Engineer: Which surface of the target does the binder cover?

Analyst: A mostly greasy one. The target is an adenylyltransferase/cytidylyltransferase family protein from an unclassified Desulfovibrio, possibly one domain of it. The binder, an antibody Fv, lies over the edge of a β-sheet, a neighbouring helix, and a loop that runs into a second helix. Every structure and every binding result we discuss is computed; nothing here has been measured.

Engineer: These are the sequences, numbered straight along each chain rather than by an antibody scheme.
Target: MRIAMYPGTFDPLTNGHLSLIRRGCEVFDQIIVAVADNTPKRPLFSHEERVNMAREALKDEPRACVEPFSGLTVEYAAQRGAC
Starting binder, heavy then light chain: VH: QVQLQESGPGLVKPSETLSLTCTVSGGSISFLIFYWGWIRQPPGKGLEWIGSILSSGSTDYNPSLKSRVTISVDTSKNQFSLKMNSMTAADTAVYYCARAVLVLYLDRNLGVQETFAYWGQGTLVTVSS VL: QSALTQPPSVSGAPGQRVAISCTGSSANIGAGYAVHWYQQLPRTAPKLLIYGSNQRNSGVPDRFSGSQSGTSASLVITGLQPEDEADYFCQSTDSSTGGTVFGTGTKVTVL

Folding the sequences together gives this model.
């Protein structure tokens, strides 16, 4: 079983992002879409809004899950295991 | 909060085998997202990736070192280890263990890259008669 | 021999801008692989600064920025501070093996 992380701001997640995530799911058993909260730029949406929108966009892709991230800290997502 | 600590001998004779262990605390080695790596740095020089291991035992090695390197994991002890055969003076270096995640860059080639956010303190290994 | 090429040293006065190049090839950066940057203070382990070519790790000041174009990448430090005096290493991936490759390293000196 191989898991990869796809980090980004996702403000919001675009159709281009979705296409790439689904292609990644053909190569890896799971993709963790990591929504960064530590952007110095002024995002259009709050961190919570960006996470929620990404989860809605990926609701039909069981090989991907969306997690809030600060840098590369992944302990929460790793504890949840496979999504 | 995760901490990595290298342990092993600081002096190795030429032609002998180096054996190092990295002990992980404040986190689990068993999580499937983490890659556990060994990286070395000759004094005053740059970094060289030696290899990495998943908790499943799956390994990737630097091709220039692969013939003499073995990396292993012991999940019951929360440790991973490096063995390097046929040591020479050129292998004198600070040896680091590190934790990485595989970061996916999906532009065209579905590239996967190890990103090492957590490092041990490093341990100097001198190869001398 | 697949190390990424960096200048051995760069220098600047406090408050100035310095840039560190990381030059690869079509076998790594030019194949579309991102570039990570590490800072190594004297007698310490490397610390991740930039990942994915332009994303700052947690706690990294915004005066550090990264970019990538063609077969090369760049780390820029604006508003140079005395504590920025360190060695800096880039990292990418070799397309033929999938393995990690580091740059030759750059010493930043604050005058």
């Amino acid at each position: 079983m191989r898991i990869a992380m796809y980090p980004g701001t996702f403000d919001p997640l675009t159709n281009g992002h979705l296409s790439l995530i689904r292609r990644g799911c053909e190569v890896f058993d799971q993709i963790i879409v990591a929504v960064a909260d530590n952007t110095p730029k002024r995002p259009l949406f709050s961190h919570e809004e960006r996470v929620n929108m990404a989860r809605e966009a990926l609701k039909d892709e069981p090989r991907a899950c969306v997690e809030p991230f600060s840098g590369l800290t992944v302990e929460y997502a790793a504890q949840r295991g496979a999504c | 909060q995760v901490q990595l600590q290298e342990s092993g001998p600081g002096l190795v004779k030429p032609s002998e085998t180096l054996s190092l262990t990295c002990t992980v605390s404040g986190g689990s080695i068993s999580f499937l997202i983490f890659y556990w790596g060994w990286i070395r740095q000759p004094p005053g020089k740059g970094l060289e990736w030696i290899g990495s291991i998943l908790s499943s035992g799956s390994t990737d090695y630097n091709p220039s070192l692969k013939s003499r390197v073995t990396i292993s994991v012991d999940t019951s002890k929360n440790q991973f280890s490096l063995k390097m055969n046929s040591m020479t003076a050129a292998d004198t270096a600070v040896y680091y263990c590190a934790r990485a995640v595989l970061v996916l860059y999906l532009d065209r080639n579905l590239g996967v890259q190890e990103t090492f956010a957590y490092w041990g303190q490093g341990t100097l290994v001198t190869v001398s008669s | 021999q697949s190390a990424l090429t960096q200048p051995p040293s760069v220098s600047g006065a406090p408050g100035q801008r310095v840039a560190i190049s990381c030059t690869g090839s079509s076998a790594n950066i030019g194949a579309g692989y991102a570039v990570h940057w590490y800072q190594q203070l004297p007698r310490t382990a490397p610390k991740l600064l930039i990942y994915g070519s332009n994303q700052r790790n947690s706690g990294v000041p915004d005066r550090f920025s990264g970019s990538q174009s063609g077969t090369s990448a760049s780390l820029v430090i604006t508003g140079l501070q005395p504590e920025d005096e360190a060695d800096y290493f880039c990292q990418s991936t070799d397309s033929s093996t999938g393995g990690t490759v580091f740059g030759t390293g750059t010493k930043v000196t604050v005058l």
Which contacts does the starting model show?

Analyst: CDR-H3 does most of the work. H:L102 and H:L104 pair backbone to backbone with the target's M5, H:L104 also rests on F28 and I31, H:L106 covers Y6 and L20, and H:R99 forms a salt bridge with E75. From CDR-H1, H:F31, H:L32, H:I33 and H:F34 lie against hydrophobic target residues including M1, I3 and A78. The light chain adds little beyond L:Y51 on P7. This is the first baseline.

Engineer: Take H:L32S in CDR-H1 with H:S56D in CDR-H2. Assuming that mutant were built, would it beat the baseline?

Analyst: Probably not; the prediction has them even, so the baseline stays. H:L32 rests on the target's M1 and I3, and the smaller serine keeps only I3. H:S56 has no lasting contact, while aspartate's side chain hydrogen-bonds to the backbone of M1. My inference is that the polar gain roughly offsets the lost greasy contact.

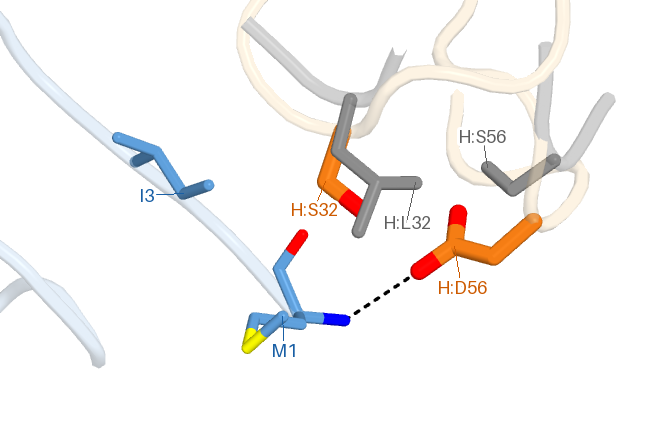
Close-up of H:L32S and H:S56D near target M1 and I3, with the old side chains gray, the new ones orange and the target's residues blue. Only one of the repeated predictions is pictured each time, with dashes for its possible hydrogen bonds; the description keeps to bonds found in a majority of the models.

Engineer: Next, H:F31L and H:Y35D, both in CDR-H1. Does this mutant show enhanced affinity?

Analyst: No, comparable predicted affinity, and the baseline is kept. H:F31 covers the target's A78 and Q79; leucine holds only Q79. At position 35, tyrosine and aspartate alike just brush R2. H:I33 also loses I32. Leucine is still hydrophobic, which may be why the smaller contact costs little.

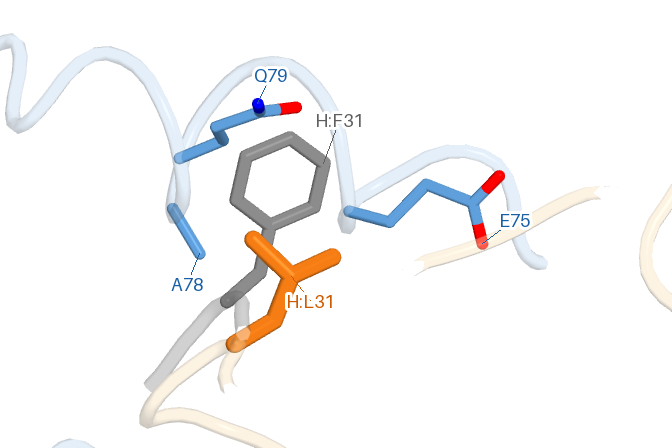
Close-up of H:F31L near target E75, A78 and Q79.

Engineer: Now three CDR-H3 changes: H:L104I, H:D107N and H:L110F. What is the expected outcome?

Analyst: Probably unchanged binding, so nothing carries forward. H:I104 keeps the backbone pairing with M5 and the contact with I31, trading F28 for A4, Y6 and L20. H:F110 leaves R23 and spreads over L20, G24, V27 and F28. Position 107 has no lasting contact either way. The contacts look richer, yet they don't explain why the prediction fails to rise.

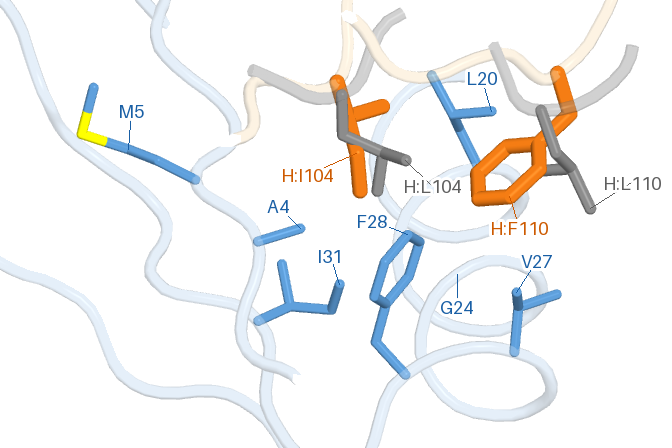
Close-up of H:L104I and H:L110F near target A4, M5, L20, G24, V27, F28 and I31.

Engineer: H:D107T in CDR-H3 comes with two light-chain changes, L:Y51D in the framework and L:S58N in CDR-L2. Upgrade or downgrade?

Analyst: Neither; a sideways move by prediction, and the baseline stands. L:Y51 sits on the target's P7, whereas aspartate lies against L72. L:S58 only grazes N38, S70 and G71; asparagine hydrogen-bonds to T73. H:T107 makes no lasting contact, as before. H:L104 gains L20, but H:F31 loses A78 and H:I33 loses I32. A plausible reading is that the new polar contact is balanced by those hydrophobic losses.

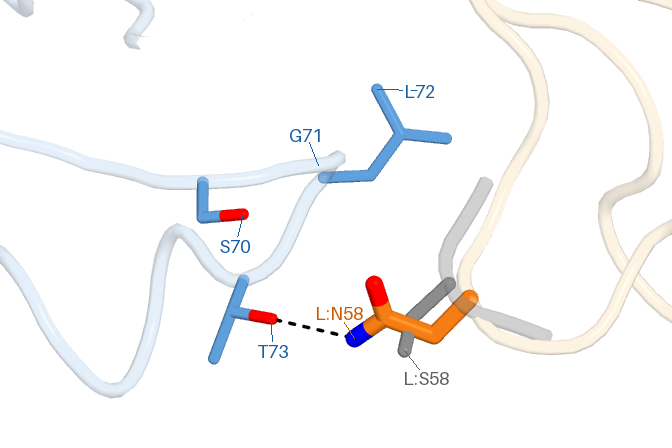
Close-up of L:S58N near target S70, G71, L72 and T73, with the old binder laid onto the new pose.

Engineer: H:Y35Q in CDR-H1 and L:S58T in CDR-L2. Up, down or flat?

Analyst: Flat, as predicted, with no change of baseline. H:Q35 brushes R2 just as the tyrosine does. L:T58 turns serine's passing contact into a side-chain hydrogen bond with the backbone of S70. One more polar contact at this edge seems, by inference, to be worth little.

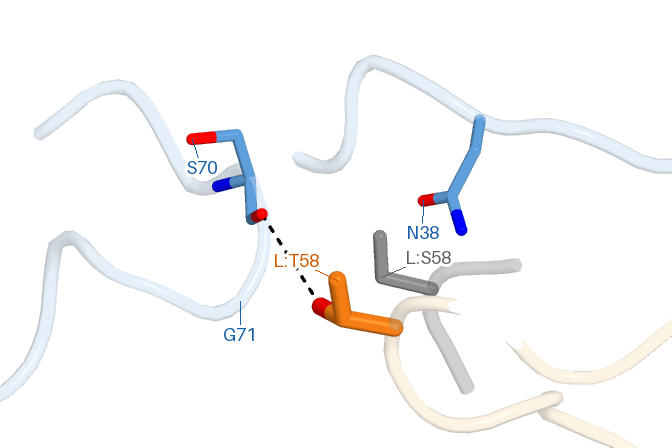
Close-up of L:S58T near target N38, S70 and G71.

Engineer: H:L32A and H:I33L change neighbours in CDR-H1, and L:S58H changes CDR-L2. Would this mutant, if built, beat the baseline?

Analyst: Probably not; they'd be even, and the baseline remains. H:A32 still reaches M1 and I3. H:L33 keeps I3 and A78 but swaps I32 for A4. L:H58 only skims G71 and L72, and H:F31 loses Q79. Both CDR-H1 replacements remain hydrophobic, which probably suits this greasy patch well enough.

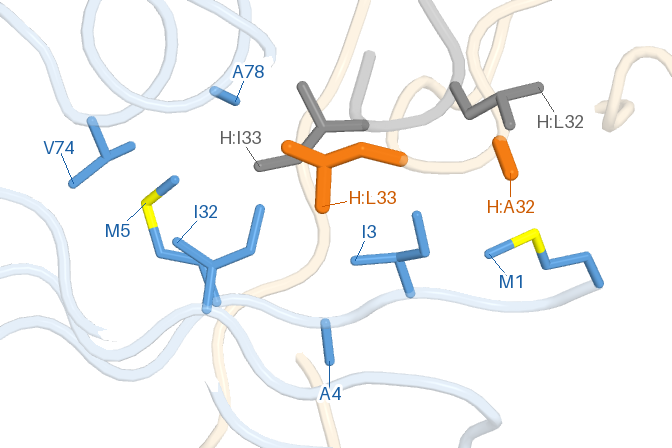
Close-up of H:L32A and H:I33L near target M1, I3, A4, M5, I32, V74 and A78.

Engineer: H:I33Y in CDR-H1, H:T115D in CDR-H3 and L:Y51A in the light-chain framework. Is predicted affinity enhanced?

Analyst: No, diminished, so the baseline is unchanged. In the baseline, H:I33 nestles among I3, I32 and A78, L:Y51 covers P7, and H:T115 has no lasting contact. The mutant's placement is too uncertain to read new contacts from. Tyrosine's extra bulk and polarity may fit poorly where isoleucine sits, but the three changes can't be separated.

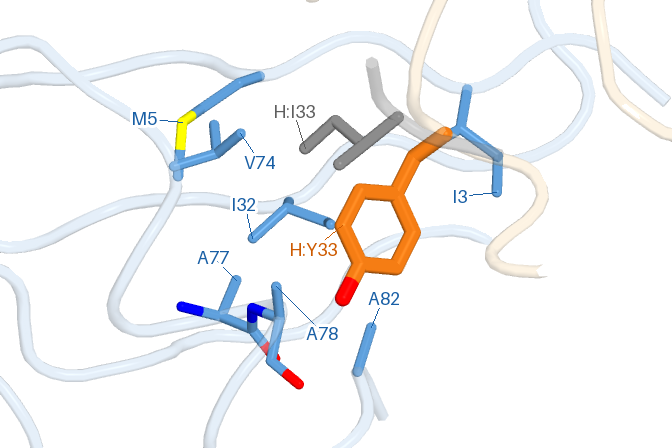
Close-up of H:I33Y near target I3, M5, I32, V74, A77, A78 and A82.

Engineer: H:L54S in CDR-H2 and H:L106N in CDR-H3. What is the expected outcome?

Analyst: Probably improved binding, and both changes go into the new baseline. Position 54 has no lasting contact before or after. H:L106 covers Y6 and L20, while asparagine only skims them. Elsewhere, the side chain of H:Y35 now hydrogen-bonds to the backbone of I3, H:L104 adds L20, and H:F31 loses Q79. The new hydrogen bond may contribute, but the contacts don't settle which change matters.

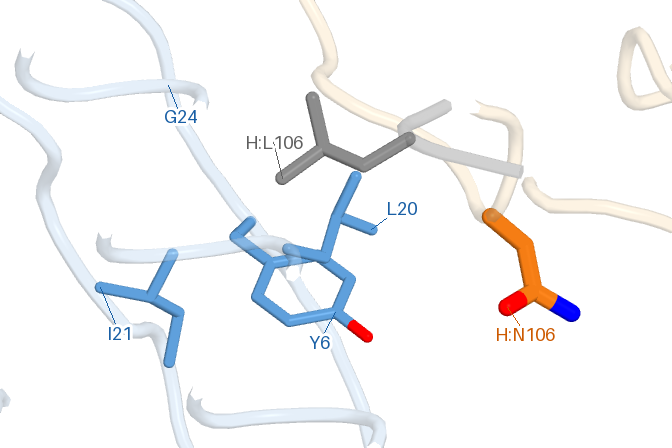
Close-up of H:L106N near target Y6, L20, I21 and G24.

Engineer: On that baseline, H:L32I in CDR-H1 and L:Y51V in the light-chain framework. Upgrade or downgrade?

Analyst: Neither; the prediction is a sideways move, and the baseline holds. H:I32 keeps M1 and I3, as expected of a similar hydrophobic side chain. L:Y51 now lies across P7, G71 and L72, and valine loses them all. L:R56 picks up P40, while H:F31 loses A78 and H:Y35 loses its hydrogen bond to I3. Why those losses cost nothing overall isn't evident from the contacts.

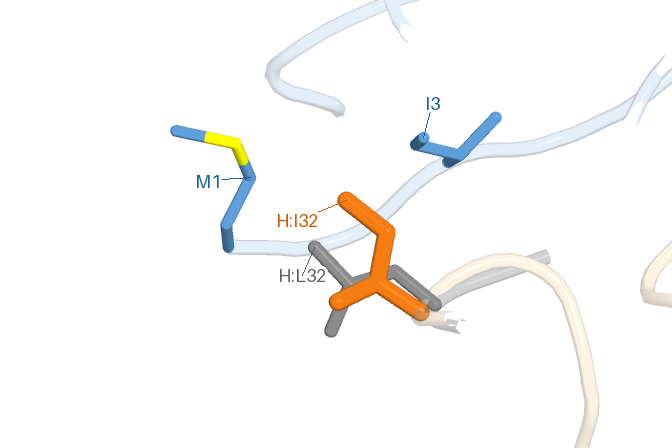
Close-up of H:L32I near target M1 and I3.

Engineer: Two CDR-L2 changes, L:R56K and L:S58G. Up, down or flat?

Analyst: Predicted flat, so neither is adopted. L:R56 merely grazes N38, and lysine loses even that. L:S58 brushes S70, G71 and T73; glycine, with no side chain to offer, keeps only G71. H:Y118 gains a side-chain hydrogen bond to E75. Such slight contacts probably leave little to lose.

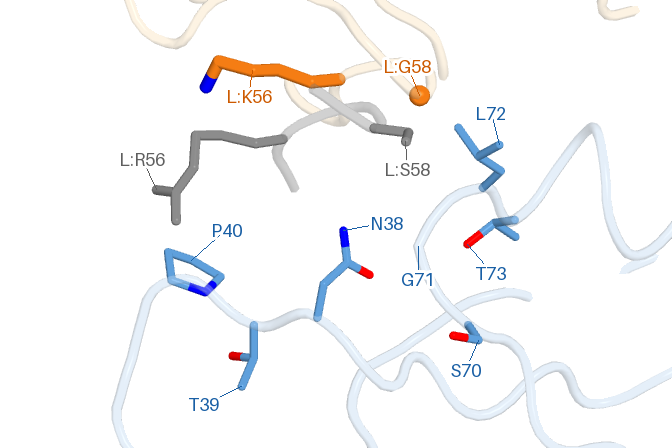
Close-up of L:R56K and L:S58G near target N38, T39, P40, S70, G71, L72 and T73.

Engineer: Three CDR-H3 changes: H:L104I again, with H:T115I and H:Y118W. Would the built mutant beat the baseline?

Analyst: Most likely, yes, by prediction; all three are carried forward. H:I104 keeps its backbone pairing with M5 and its contact with Y6, gaining A4 but giving up L20 and I31. H:T115 loses L72 on becoming isoleucine, and H:W118 loses the tyrosine's light touches on T73 and E75. H:I33 gains M5. These contacts don't explain the improvement, and H:L104I came out level in its earlier combination, so it can't be credited alone.

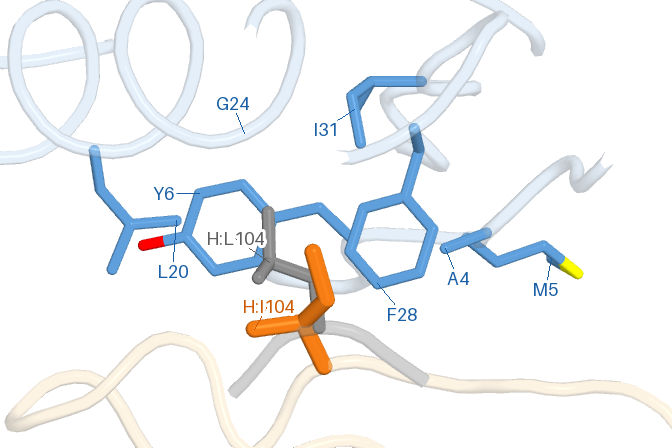
Close-up of H:L104I near target A4, M5, Y6, L20, G24, F28 and I31.

Engineer: Back to CDR-H1 for H:F31N and H:F34Y. Does this mutant show enhanced affinity?

Analyst: Yes, enhanced in the prediction, and both changes join the baseline. Neither phenylalanine has a lasting contact in the current baseline. The asparagine and tyrosine side chains both hydrogen-bond to the backbone of Y76. H:I115 and L:Y51 also settle on L72, and H:W118 on T73. Polar groups that can use the loop's exposed backbone are a likely reason, though the pair isn't separated.

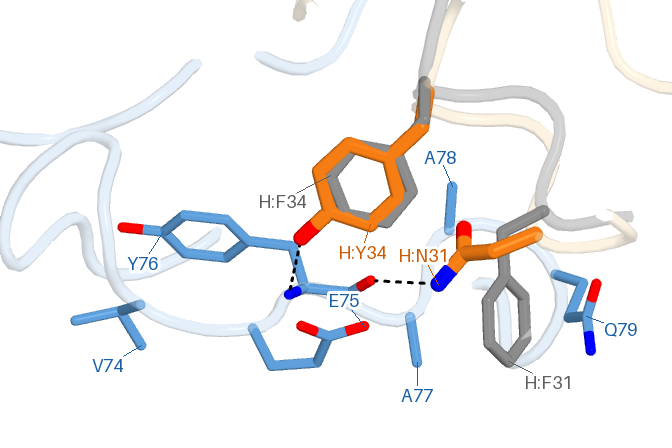
Close-up of H:F31N and H:F34Y near target V74, E75, Y76, A77, A78 and Q79.

Engineer: H:S56D returns in CDR-H2, with H:R108T in CDR-H3 and L:N57P in CDR-L2. What is the expected outcome?

Analyst: Probably diminished binding, so the baseline stays. H:D56 again hydrogen-bonds to the backbone of M1, where serine only brushes it. H:T108 loses a light touch on R23, and L:P57 loses light touches on L72 and T73. H:I33 trades M5 for I3, and H:L102 gains F28. The telling loss may be that H:N31 and H:Y34 both drop their hydrogen bonds to Y76.

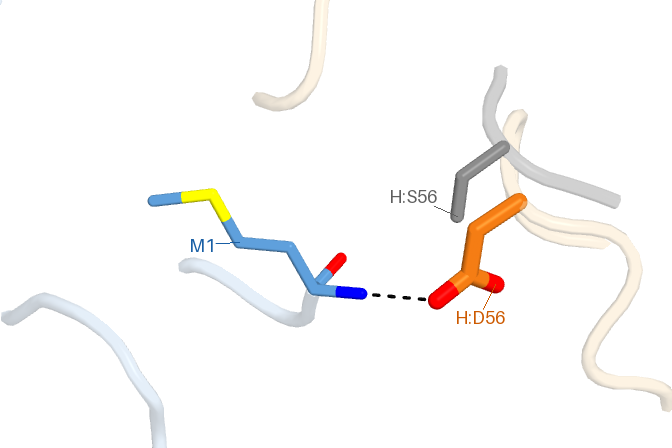
Close-up of H:S56D near target M1.

Engineer: H:S56D once more, now with H:W118Y in CDR-H3. Upgrade or downgrade?

Analyst: Neither; a predicted sideways move, and the baseline is kept. H:D56 makes the same bond to M1. H:W118 covers L72 and T73; tyrosine gives up L72 but hydrogen-bonds to the backbone of T73 while still resting on it. Tyrosine is aromatic and polar, so it plausibly makes up in one way what it loses in the other. The bonds to Y76 survive here.

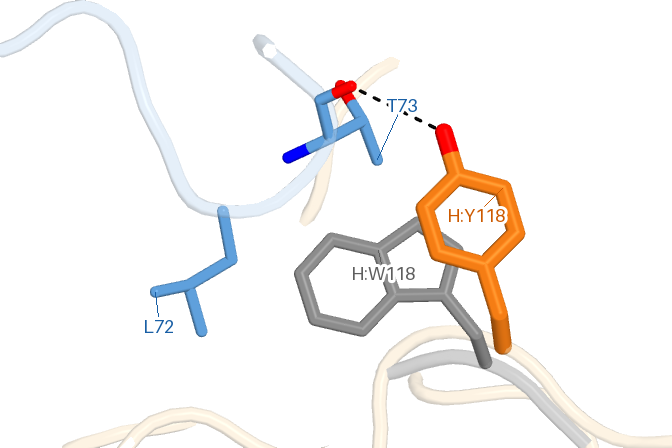
Close-up of H:W118Y near target L72 and T73.

Engineer: H:S58Y in CDR-H2, H:V103S in CDR-H3 and L:Y51V in the light-chain framework. Up, down or flat?

Analyst: Down, and by a large margin in the prediction; the baseline is untouched. H:Y58 loses serine's light touch on M1, H:S103 still rests on P7, and L:V51 loses L72. H:N31 and H:Y34 lose Y76, and H:D107 trades its contact with L20 for a hydrogen bond from its own backbone to R23. H:L110 gains V27 and L:N54 gains P40. The lost bonds to Y76 probably matter, but no single change can be blamed.

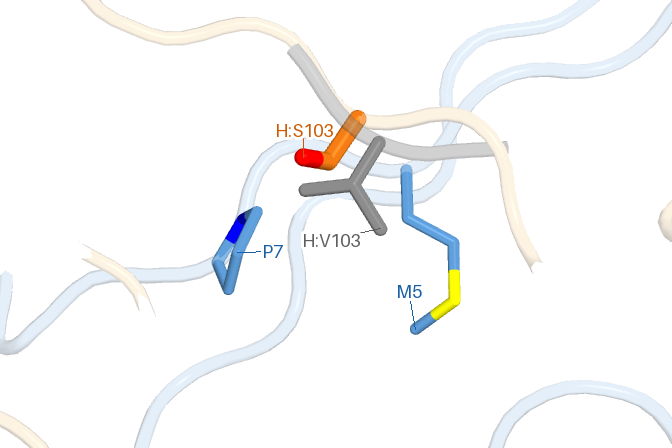
Close-up of H:V103S near target M5 and P7.

Engineer: H:L102F and H:W118L in CDR-H3, plus L:N57R in CDR-L2. Would it beat the baseline if built?

Analyst: Probably not; it is predicted to fall far short, and the baseline stays. H:F102 keeps the backbone pairing with M5 and adds A4 and F28. H:L118 loses L72 and T73. L:R57 forms a salt bridge with E75, and H:D60 forms one with R2. But the binder shifts, and H:R99 loses E75 while H:N31 and H:Y34 lose Y76. The new charge pair on E75 seems to replace the old one rather than add to it.

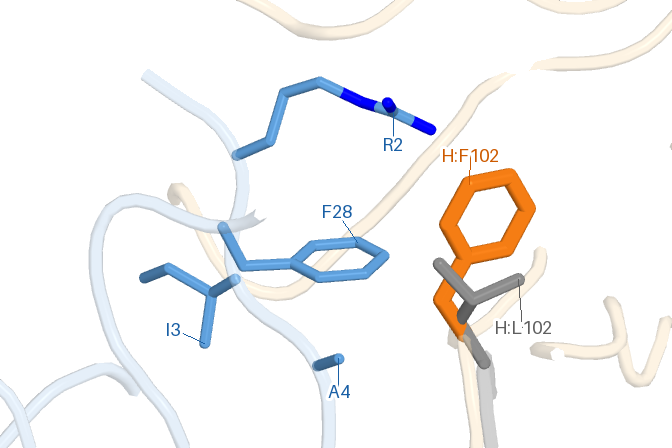
Close-up of H:L102F near target R2, I3, A4 and F28.

Engineer: H:Y35F in CDR-H1, H:L102I in CDR-H3 and L:N57L in CDR-L2. Is affinity enhanced?

Analyst: No, diminished by prediction, and the baseline remains. H:F35 has no hydroxyl, so the side-chain hydrogen bond to I3 goes, leaving contact with R2. H:I102 keeps its pairing with M5 and gains A4 and F28; L:L57 loses the light touches on L72 and T73. H:I104 adds L20 and H:L110 adds V27, yet the binder shifts again, losing the H:R99 salt bridge and the bonds to Y76. Extra greasy contact apparently doesn't compensate.

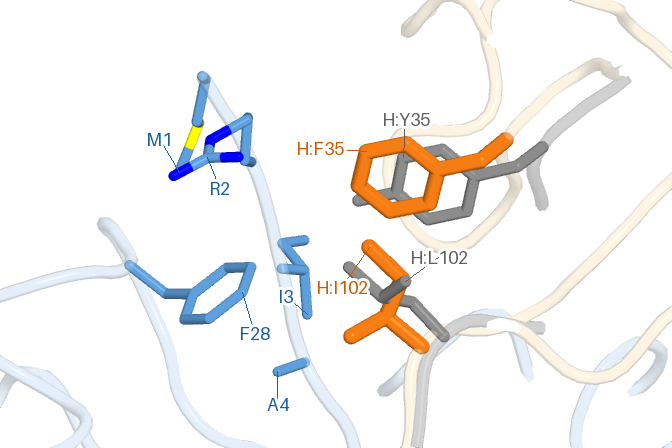
Close-up of H:Y35F and H:L102I near target M1, R2, I3, A4 and F28.

Engineer: H:N109E in CDR-H3 with L:N57P in CDR-L2. What is the expected outcome?

Analyst: Probably diminished binding, so neither is adopted. H:E109 only grazes L20, where asparagine has no lasting contact, and L:P57 keeps L72 but not T73. The binder shifts: H:I33 swaps M5 for I3, H:Y34 rests on A78, and H:L110 gains V27. H:N31 and H:Y34 lose their bonds to Y76, again a plausible cause.

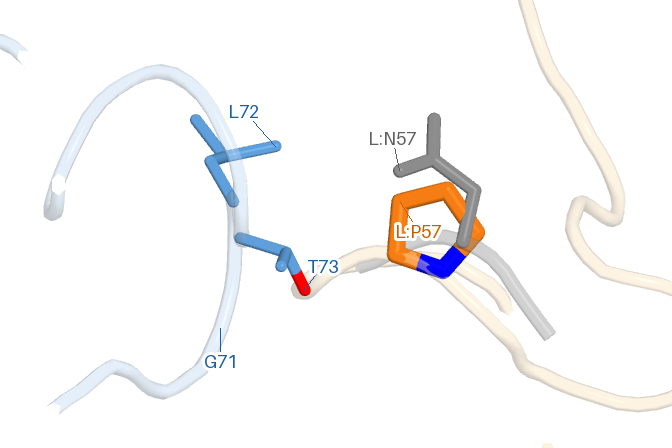
Close-up of L:N57P near target G71, L72 and T73.

Engineer: So which design is the overall best?

Analyst: The baseline set by H:F31N and H:F34Y, which also carries H:L54S, H:L106N, H:L104I, H:T115I and H:Y118W. It is predicted to bind far better than the start, with moderate confidence in its modelled interface.
Final binder, heavy then light chain: VH: QVQLQESGPGLVKPSETLSLTCTVSGGSISNLIYYWGWIRQPPGKGLEWIGSISSSGSTDYNPSLKSRVTISVDTSKNQFSLKMNSMTAADTAVYYCARAVLVIYNDRNLGVQEIFAWWGQGTLVTVSS VL: QSALTQPPSVSGAPGQRVAISCTGSSANIGAGYAVHWYQQLPRTAPKLLIYGSNQRNSGVPDRFSGSQSGTSASLVITGLQPEDEADYFCQSTDSSTGGTVFGTGTKVTVL

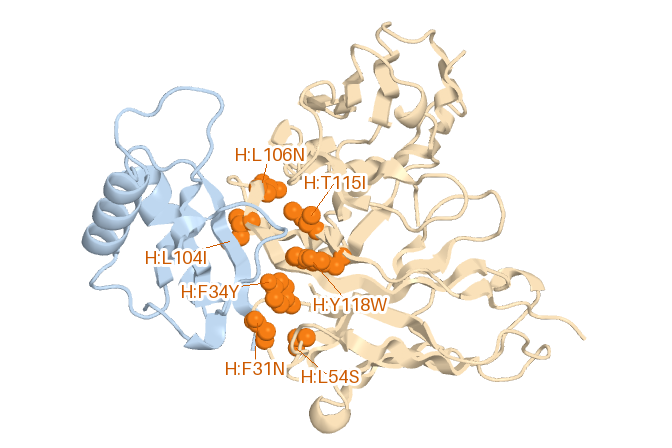
The whole final complex, with the target pale blue, the binder pale orange and the side chains that differ from the start shown as orange spheres.

Engineer: What does this target want from a binder?

Analyst: The predictions favor a CDR-H3 that pairs with the M5 strand, backed by hydrophobic side chains. Position H:104 accepts leucine or isoleucine. H:L102 is best left alone: phenylalanine and isoleucine both keep the pairing, but both appear in weaker mutants whose pose shifts. H:R99 suits the acidic E75, though it was never varied.

In CDR-H1, the predictions favor side chains at H:31 and H:34 that hydrogen-bond to the backbone of Y76, as asparagine and tyrosine do. Once those bonds exist, every mutant that loses them is predicted to be weaker. H:33 wants a compact hydrophobic residue: leucine holds level, while tyrosine appears in a weaker mutant. H:32 is forgiving. H:Y35 is worth keeping now that it bonds to I3, though its loss to phenylalanine was never tested alone.

Near L72 and T73, an aromatic residue at H:118 looks favorable: tryptophan and tyrosine come out level, while leucine appears in a much weaker mutant. On the light chain, L:58 tolerates many residues without gain, and every replacement of L:N57 sits in a weaker mutant, so asparagine is the cautious choice.

What to avoid is chasing single contacts. H:S56D gains its bond to M1 each time without a predicted improvement, and new salt bridges don't rescue a shifted pose. The predictions favor protecting the contacts to M5, E75 and Y76 first.